The target is serine acetyltransferase from Bacteroides caccae.

Target sequence: MKLNIDIPLNVCGYGLRIRHLSGGGGILLNARKIGNYCSFNSGVLLGNKDDNSKKPILGERVSFGPSAKAFGDIVIEDDVFVAPGAIVTKSVSKSQIVGGIPAKLLKNK

Starting binder sequence: SDPPDEQTLSIRLPDDGGRVFEFDIVLRRDPEDPSRVTATIRLYVDGRFRSERTVDFPVNDSSPLRAAMQSMIDAAQ

A model of the two together, with the target as the first chain:
């Protein structure tokens, strides 16, 4: 079993959780800020858009399902759930569930 | 809000052989050198404590943390 994980500890808050990190499905959390109690499944990618330093900002208790991704200088607010496989390219308001490619509102919590 | 001086990280690694590996990691910045982090890494296998390690590394380079975790998994298999 090989770990494929890169966590930017200088931008992460308290209580970060990584769930079900399977072999082959790495996690890359290249974000400007990750709030407290965020949770990430296998295959999640946070990153810059266009190889520039534009990186996501995550609020508190944000959760990413398996293989979900977020790119660019966007804000994902508190209590958002990003559904499995979703690709988020625009900011997401608090307490929303988003999914799809590109990610769109599925439900308010 | 700003990151706290103490951070926690919890990682669960499902094992196809029926064992579950879990890490509970406490990260503390050195109060006299905030560019340095000490990680206390606890490994649990199927909910039972297996081993603990402590590593120090620069806050902007967590590769020693990943290497320590990998070594602990290898020793437990």

Every structure and binding outcome described here is computed, not measured.

## Variant 1

What follows from changing the binder's arginine 29 to glutamine?

Prediction: Binding is predicted to be reduced. This removes a positive charge from the second strand, but neither design has a reliable pose, so contacts cannot explain the result.

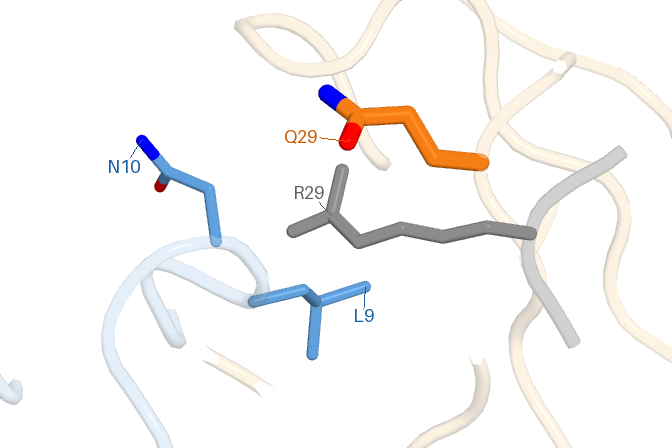
Arginine 29 to glutamine near target Leu9 and Asn10, with the old side chain gray, the new one orange and target residues blue. These views use one predicted model apiece and draw its polar contacts as dashes; some don't hold up in repeat predictions, and the text doesn't count them.

## Variant 2

What about arginine 66 to isoleucine, in the binder's helix?

Prediction: The substitution is predicted to be roughly neutral. The binder's placement stays uncertain, and the starting sequence remains the best design so far.

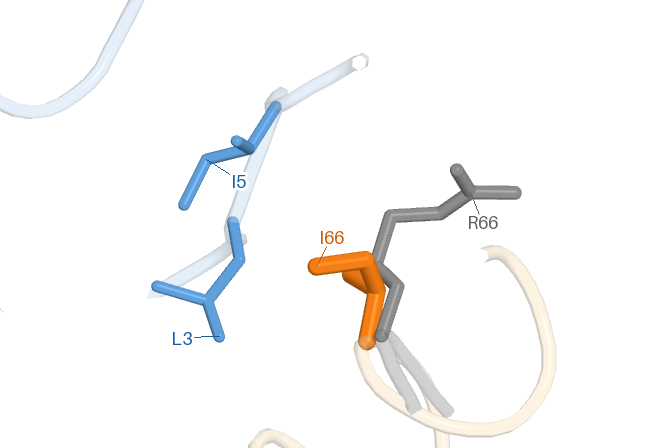
Arginine 66 to isoleucine, with target Leu3 and Ile5.

## Variant 3

How does the binder fare with leucine 9 to valine and arginine 29 to tryptophan?

Prediction: Predicted binding is reduced. A first-strand side chain shrinks and a second-strand one turns aromatic, but no dependable pose shows which matters.

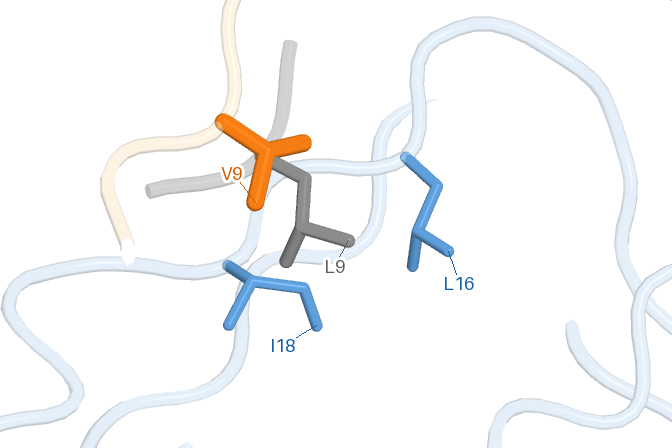
Leucine 9 to valine, with target Leu16 and Ile18 and the old binder laid onto the new pose.

## Variant 4

What if the binder's threonine 8 becomes isoleucine and arginine 66 becomes methionine?

Prediction: The pair is predicted to be deleterious. Both replace polar groups with hydrophobic ones, and the interface remains unresolved.

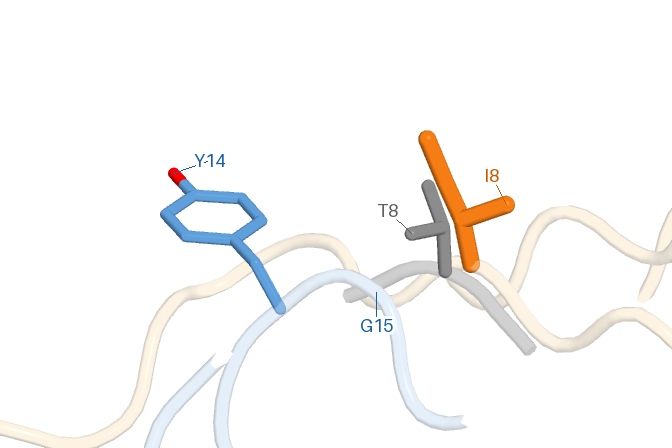
Threonine 8 to isoleucine, with target Tyr14 and Gly15.

## Variant 5

What comes of leucine 13 to isoleucine and valine 59 to isoleucine in the binder?

Prediction: Predicted binding is improved, and both are carried forward. A credible pose appears, with first-strand Ile13 against target Met1 and Leu21, and loop residue Ile59 against target Leu9 and Asn10. Branched hydrocarbon side chains plausibly suit these largely nonpolar patches, though neither can be credited alone.

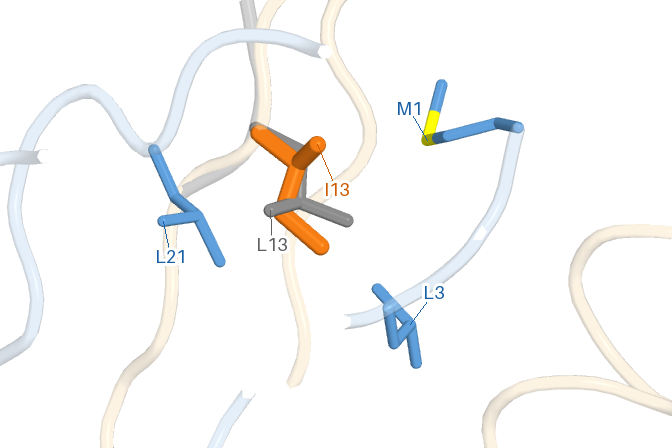
Leucine 13 to isoleucine, with target Met1, Leu3 and Leu21.

## Variant 6

How do the binder substitutions arginine 12 to leucine and isoleucine 73 to alanine compare?

Prediction: They are predicted to be deleterious together. Leu12 gains packing against target Arg19, but loses arginine's hydrogen bond to target His20 and the backbone bond to target Leu21. In the helix, Ile73 covered target Met1 and Leu3, whereas Ala73 only grazes Met1, probably being too short.

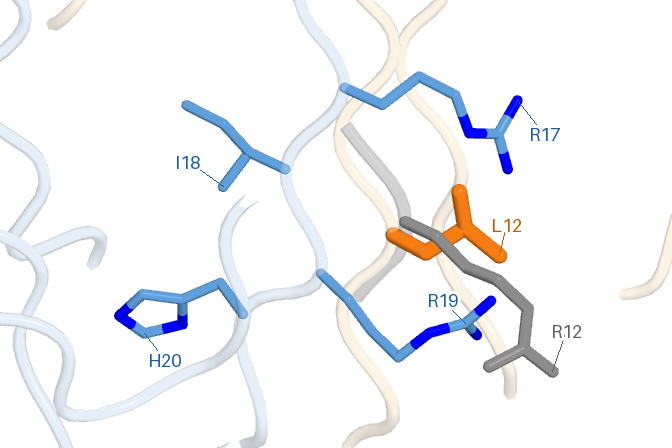
Arginine 12 to leucine, with target Arg17, Ile18, Arg19 and His20.

## Variant 7

What happens with the binder's glutamate 6 to aspartate and arginine 29 to alanine?

Prediction: Modelled binding is reduced, and the pose becomes uncertain. Glu6 only brushed target Tyr14, and Arg29 target Asn10, so their contacts explain little.

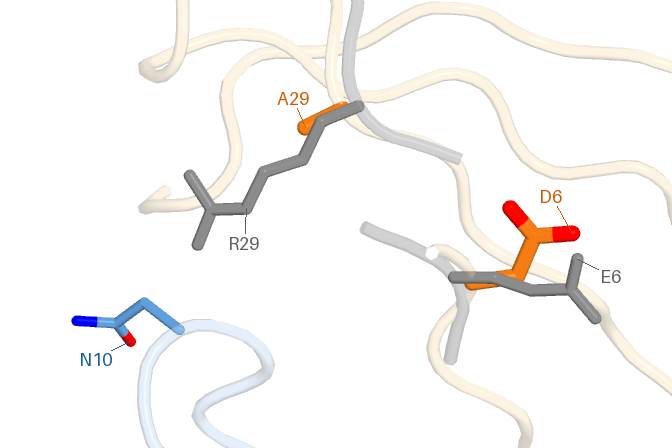
Glutamate 6 to aspartate and arginine 29 to alanine, with target Asn10.

## Variant 8

What does the binder's isoleucine 13 to glutamine do alone?

Prediction: It is predicted to be deleterious. Ile13 rested against target Met1 and Leu21, and with glutamine no reliable pose remains. A polar amide probably fits these hydrophobic neighbors poorly.

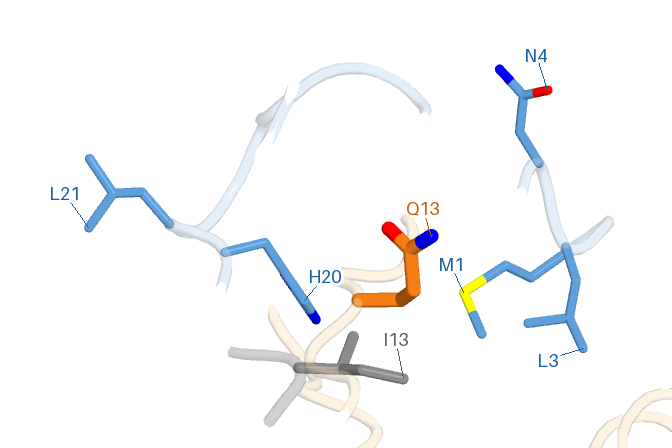
Isoleucine 13 to glutamine, with target Met1, Leu3, Asn4, His20 and Leu21.

## Variant 9

What if the binder's glutamine 7 becomes methionine and serine 10 becomes valine?

Prediction: Predicted binding is greatly reduced, with no trustworthy pose. Gln7 hydrogen-bonded to the backbone of target Leu9 and Cys12, which methionine's side chain cannot replicate. Ser10 paired with target Leu16 and Ile18 through its backbone, so valine's role is less clear.

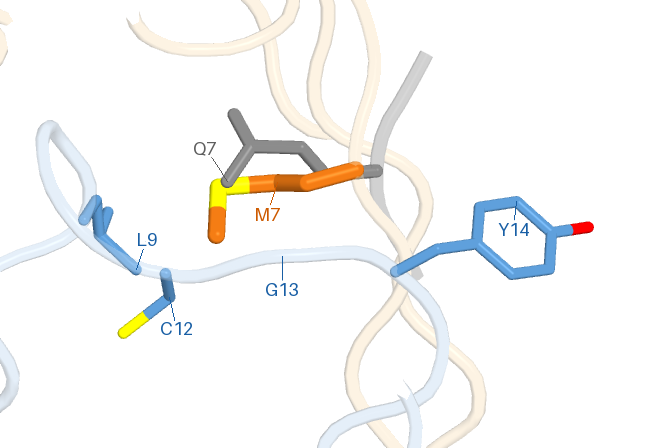
Glutamine 7 to methionine, with target Leu9, Cys12, Gly13 and Tyr14.

## Variant 10

And glutamine 7 to valine with isoleucine 13 to leucine in the binder?

Prediction: The combination is predicted to be strongly deleterious, leaving the pose undefined. Valine lacks the amide that bonded to target Leu9 and Cys12. Leucine restores the starting residue beside target Met1 and Leu21, where isoleucine's shape may fit better.

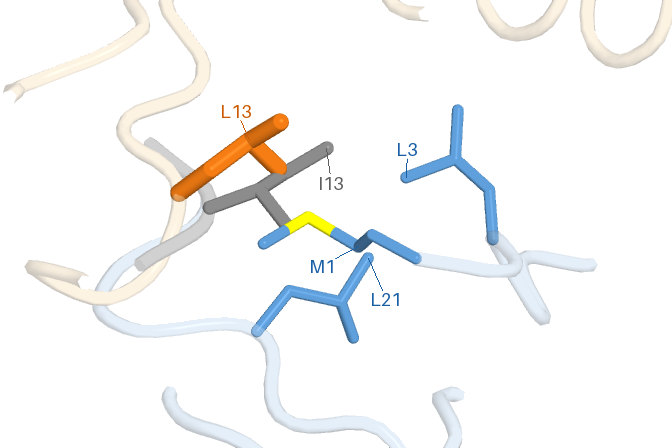
Isoleucine 13 to leucine, with target Met1, Leu3 and Leu21.

## Variant 11

What is the effect of the binder's arginine 12 to glutamate?

Prediction: Predicted binding is improved, making this the best design so far. Glu12 keeps the backbone hydrogen bonds to target Ile18, His20 and Leu21, while arginine's side-chain bond to His20 proves dispensable. A negative charge may be more welcome near target Arg17 and Arg19, although no salt bridge appears.

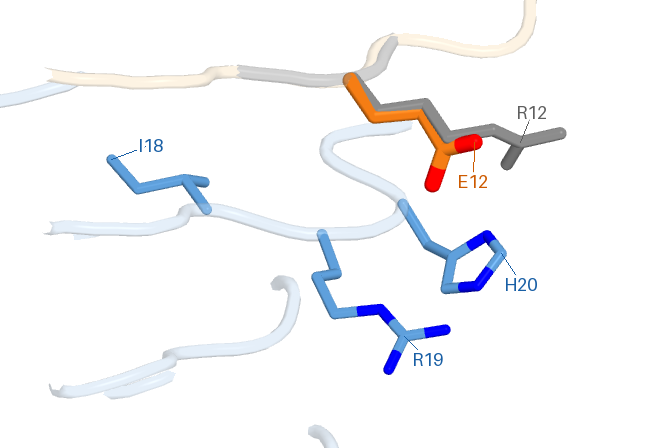
Arginine 12 to glutamate, with target Ile18, Arg19 and His20.

## Variant 12

How does the binder respond to glutamate 6 to glycine and glutamine 7 to glutamate?

Prediction: Predicted binding is sharply reduced, and the pose shifts. Gly6 loses the light touch on target Tyr14. Glu7 merely skims target Cys12 and Tyr14, without glutamine's bonds to target Leu9 and Cys12. Glutamate's inability to donate hydrogen bonds may contribute, as may glycine's flexibility.

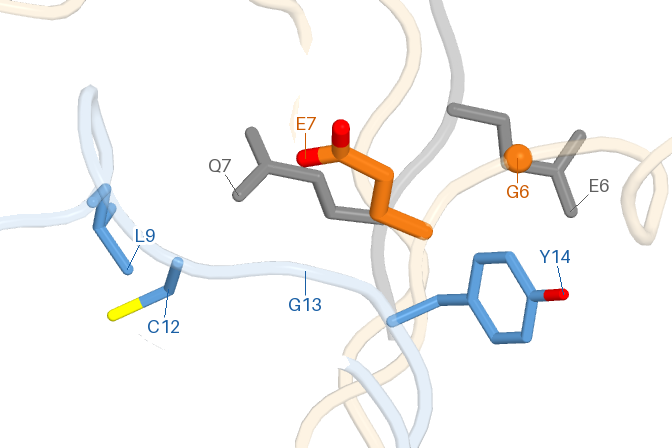
Glutamine 7 to glutamate and glutamate 6 to glycine, with target Leu9, Cys12, Gly13 and Tyr14.

## Variant 13

What results from the binder's serine 10 to histidine and isoleucine 73 to phenylalanine?

Prediction: The pair is predicted to be beneficial, and both are kept. His10 retains backbone pairing with target Leu16 and Ile18 and adds packing against target Arg17. Phe73 covers target Met1 and Leu3, as isoleucine did. Binder Ile11 and Ile13 gain contact with target Ile5 and Leu3, respectively, while binder Asp15 and Phe21 leave target Met1. Either ring may help by offering more surface.

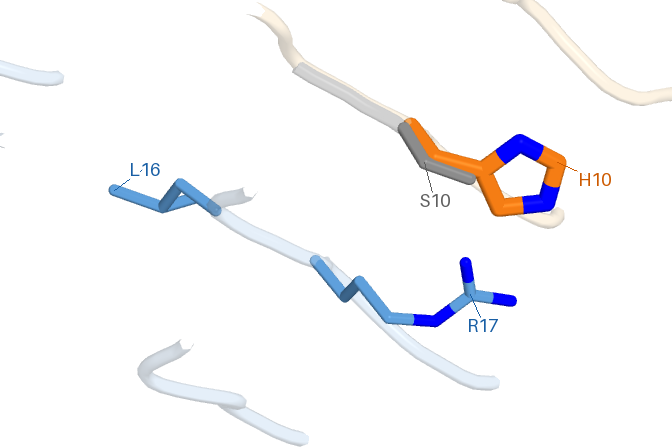
Serine 10 to histidine, with target Leu16 and Arg17.

## Variant 14

What about leucine 65 to lysine and phenylalanine 73 to tyrosine, both in the binder's helix?

Prediction: A large reduction in binding is predicted. Lys65 loses leucine's marginal contact with target Leu9, and Tyr73 keeps target Met1 but loses Leu3. The added charge and hydroxyl may both be unwelcome beside these nonpolar residues.

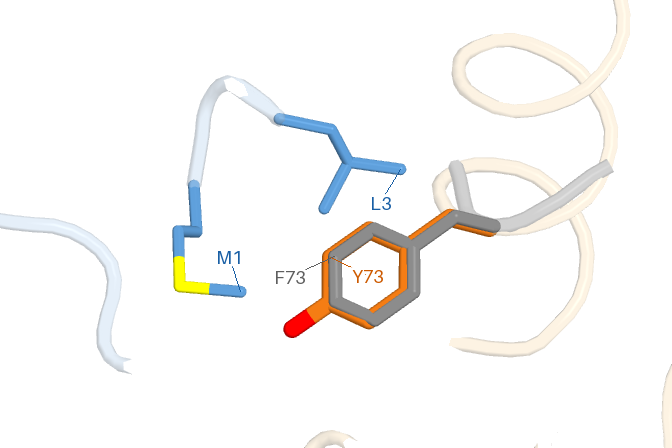
Phenylalanine 73 to tyrosine, with target Met1 and Leu3.

## Variant 15

What if the binder's leucine 9 becomes arginine and isoleucine 11 becomes aspartate?

Prediction: This is predicted to be highly deleterious, and no convincing pose survives. Leu9 lay against target Leu16, and Ile11 against target Ile5 and Ile18. Burying charges among these hydrocarbons is probably costly.

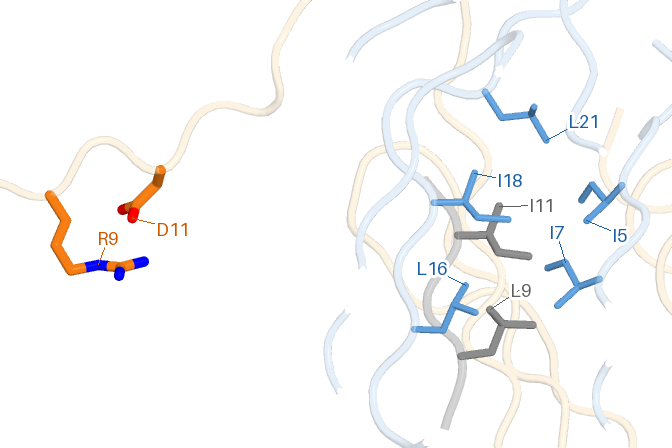
Isoleucine 11 to aspartate and leucine 9 to arginine, laid onto the earlier pose, with target Ile5, Ile7, Leu16, Ile18 and Leu21.

## Variant 16

How do isoleucine 11 to arginine and leucine 27 to methionine affect the binder?

Prediction: Computed binding is greatly reduced, and the placement becomes unreliable. Ile11's contacts with target Ile5 and Ile18 again suggest a site unsuited to charge. Second-strand Leu27 packed against target Leu9, and methionine's share of the loss is unknown.

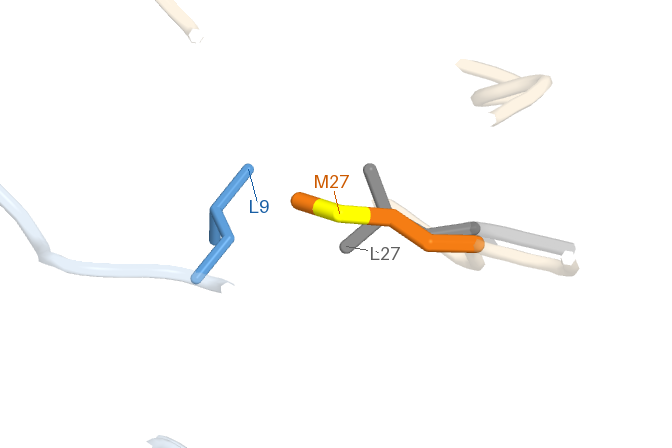
Leucine 27 to methionine, laid onto the earlier pose, with target Leu9.

## Variant 17

What follows from the binder's glutamate 6 to alanine and leucine 65 to tyrosine?

Prediction: Predicted binding is reduced. Ala6, like glutamate, hardly meets target Tyr14. Tyr65 packs more fully against target Leu9 than leucine did, but binder Ile59 loses that contact, so the ring may crowd it out.

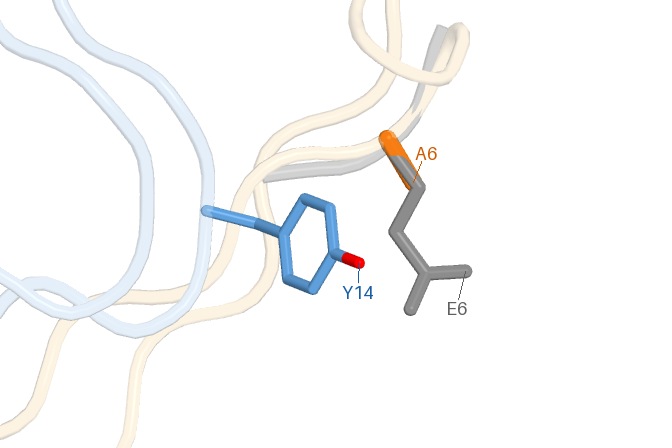
Glutamate 6 to alanine, with target Tyr14.

## Variant 18

What happens when the binder's glutamine 7 becomes methionine and leucine 9 becomes isoleucine?

Prediction: Together they are predicted to be deleterious. Ile9 keeps target Leu16 and also reaches target Ile7. Met7 packs against target Leu9 and Cys12, but the lost hydrogen bonds to their backbone may outweigh these gains.

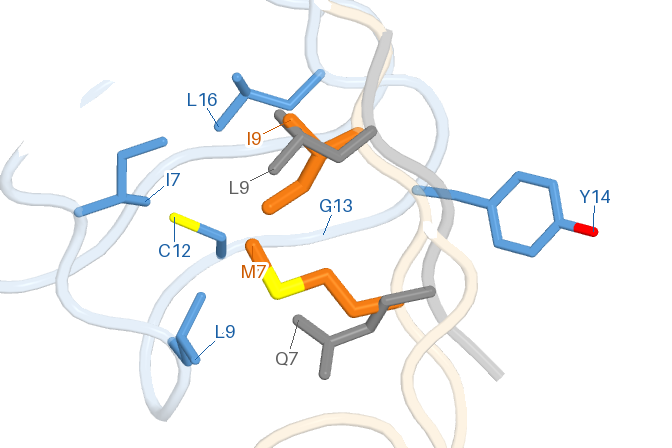
Glutamine 7 to methionine and leucine 9 to isoleucine, with target Ile7, Leu9, Cys12, Gly13, Tyr14 and Leu16.

## Variant 19

What about the binder's leucine 9 to isoleucine with valine 55 to isoleucine?

Prediction: Predicted binding is improved, and both are kept. Ile9 again adds target Ile7 to its contact with target Leu16, now with Gln7 intact, and binder Leu65 settles against target Leu9. Position 55, in the fourth strand, has no lasting target contact before or after. Ile9 is the likelier contributor, although it is never tested alone.

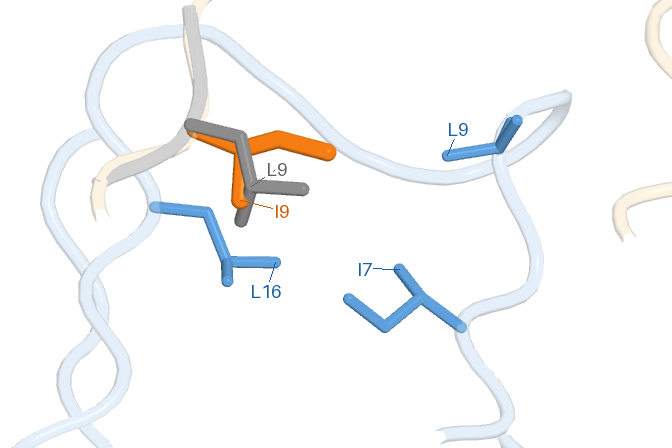
Leucine 9 to isoleucine, with target Ile7, Leu9 and Leu16.

## What this target wants

Variant 19 is the best overall, with a confidently modelled interface and predicted binding greatly improved over the start. It carries Ile9, His10, Glu12, Ile13, Ile55, Ile59 and Phe73.

Final binder sequence: SDPPDEQTIHIEIPDDGGRVFEFDIVLRRDPEDPSRVTATIRLYVDGRFRSERTIDFPINDSSPLRAAMQSMFDAAQ

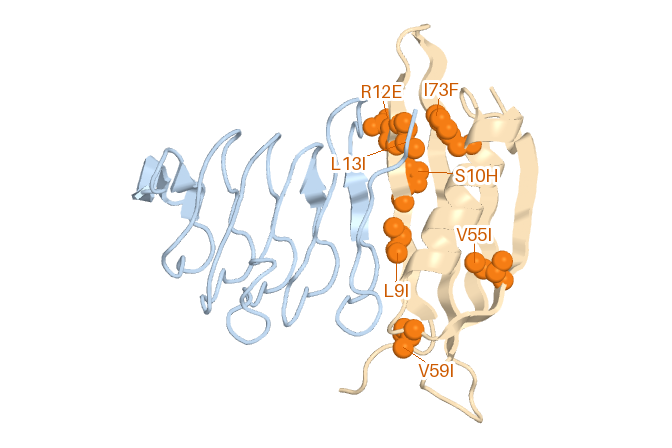
The final complex, with the target pale blue, the binder pale orange and side chains that differ from the start as orange spheres.

The predictions favor a binder strand whose backbone, at Thr8, His10 and Glu12, pairs with the target between Gly15 and Leu21. Between these positions, they favor hydrophobic side chains: binder Ile9, Ile11 and Ile13 cover target Leu3, Ile5, Ile7, Leu16, Ile18 and Leu21. Binder position 7 appears to need glutamine's amide for the backbone of target Leu9 and Cys12, and position 12 does better with glutamate than arginine.

Around that strand, the favored design surrounds target Leu9 with binder Phe57, Ile59, Ser62 and Leu65, and covers target Met1 and Leu3 with binder Phe73. Binder Arg66 and Gln70 add hydrogen bonds to the target's N-terminal backbone.

The predictions argue against glutamine at binder position 13 and, from paired substitutions only, against replacing Gln7, placing charges at 9 or 11, lysine or tyrosine at 65, and alanine or tyrosine at 73.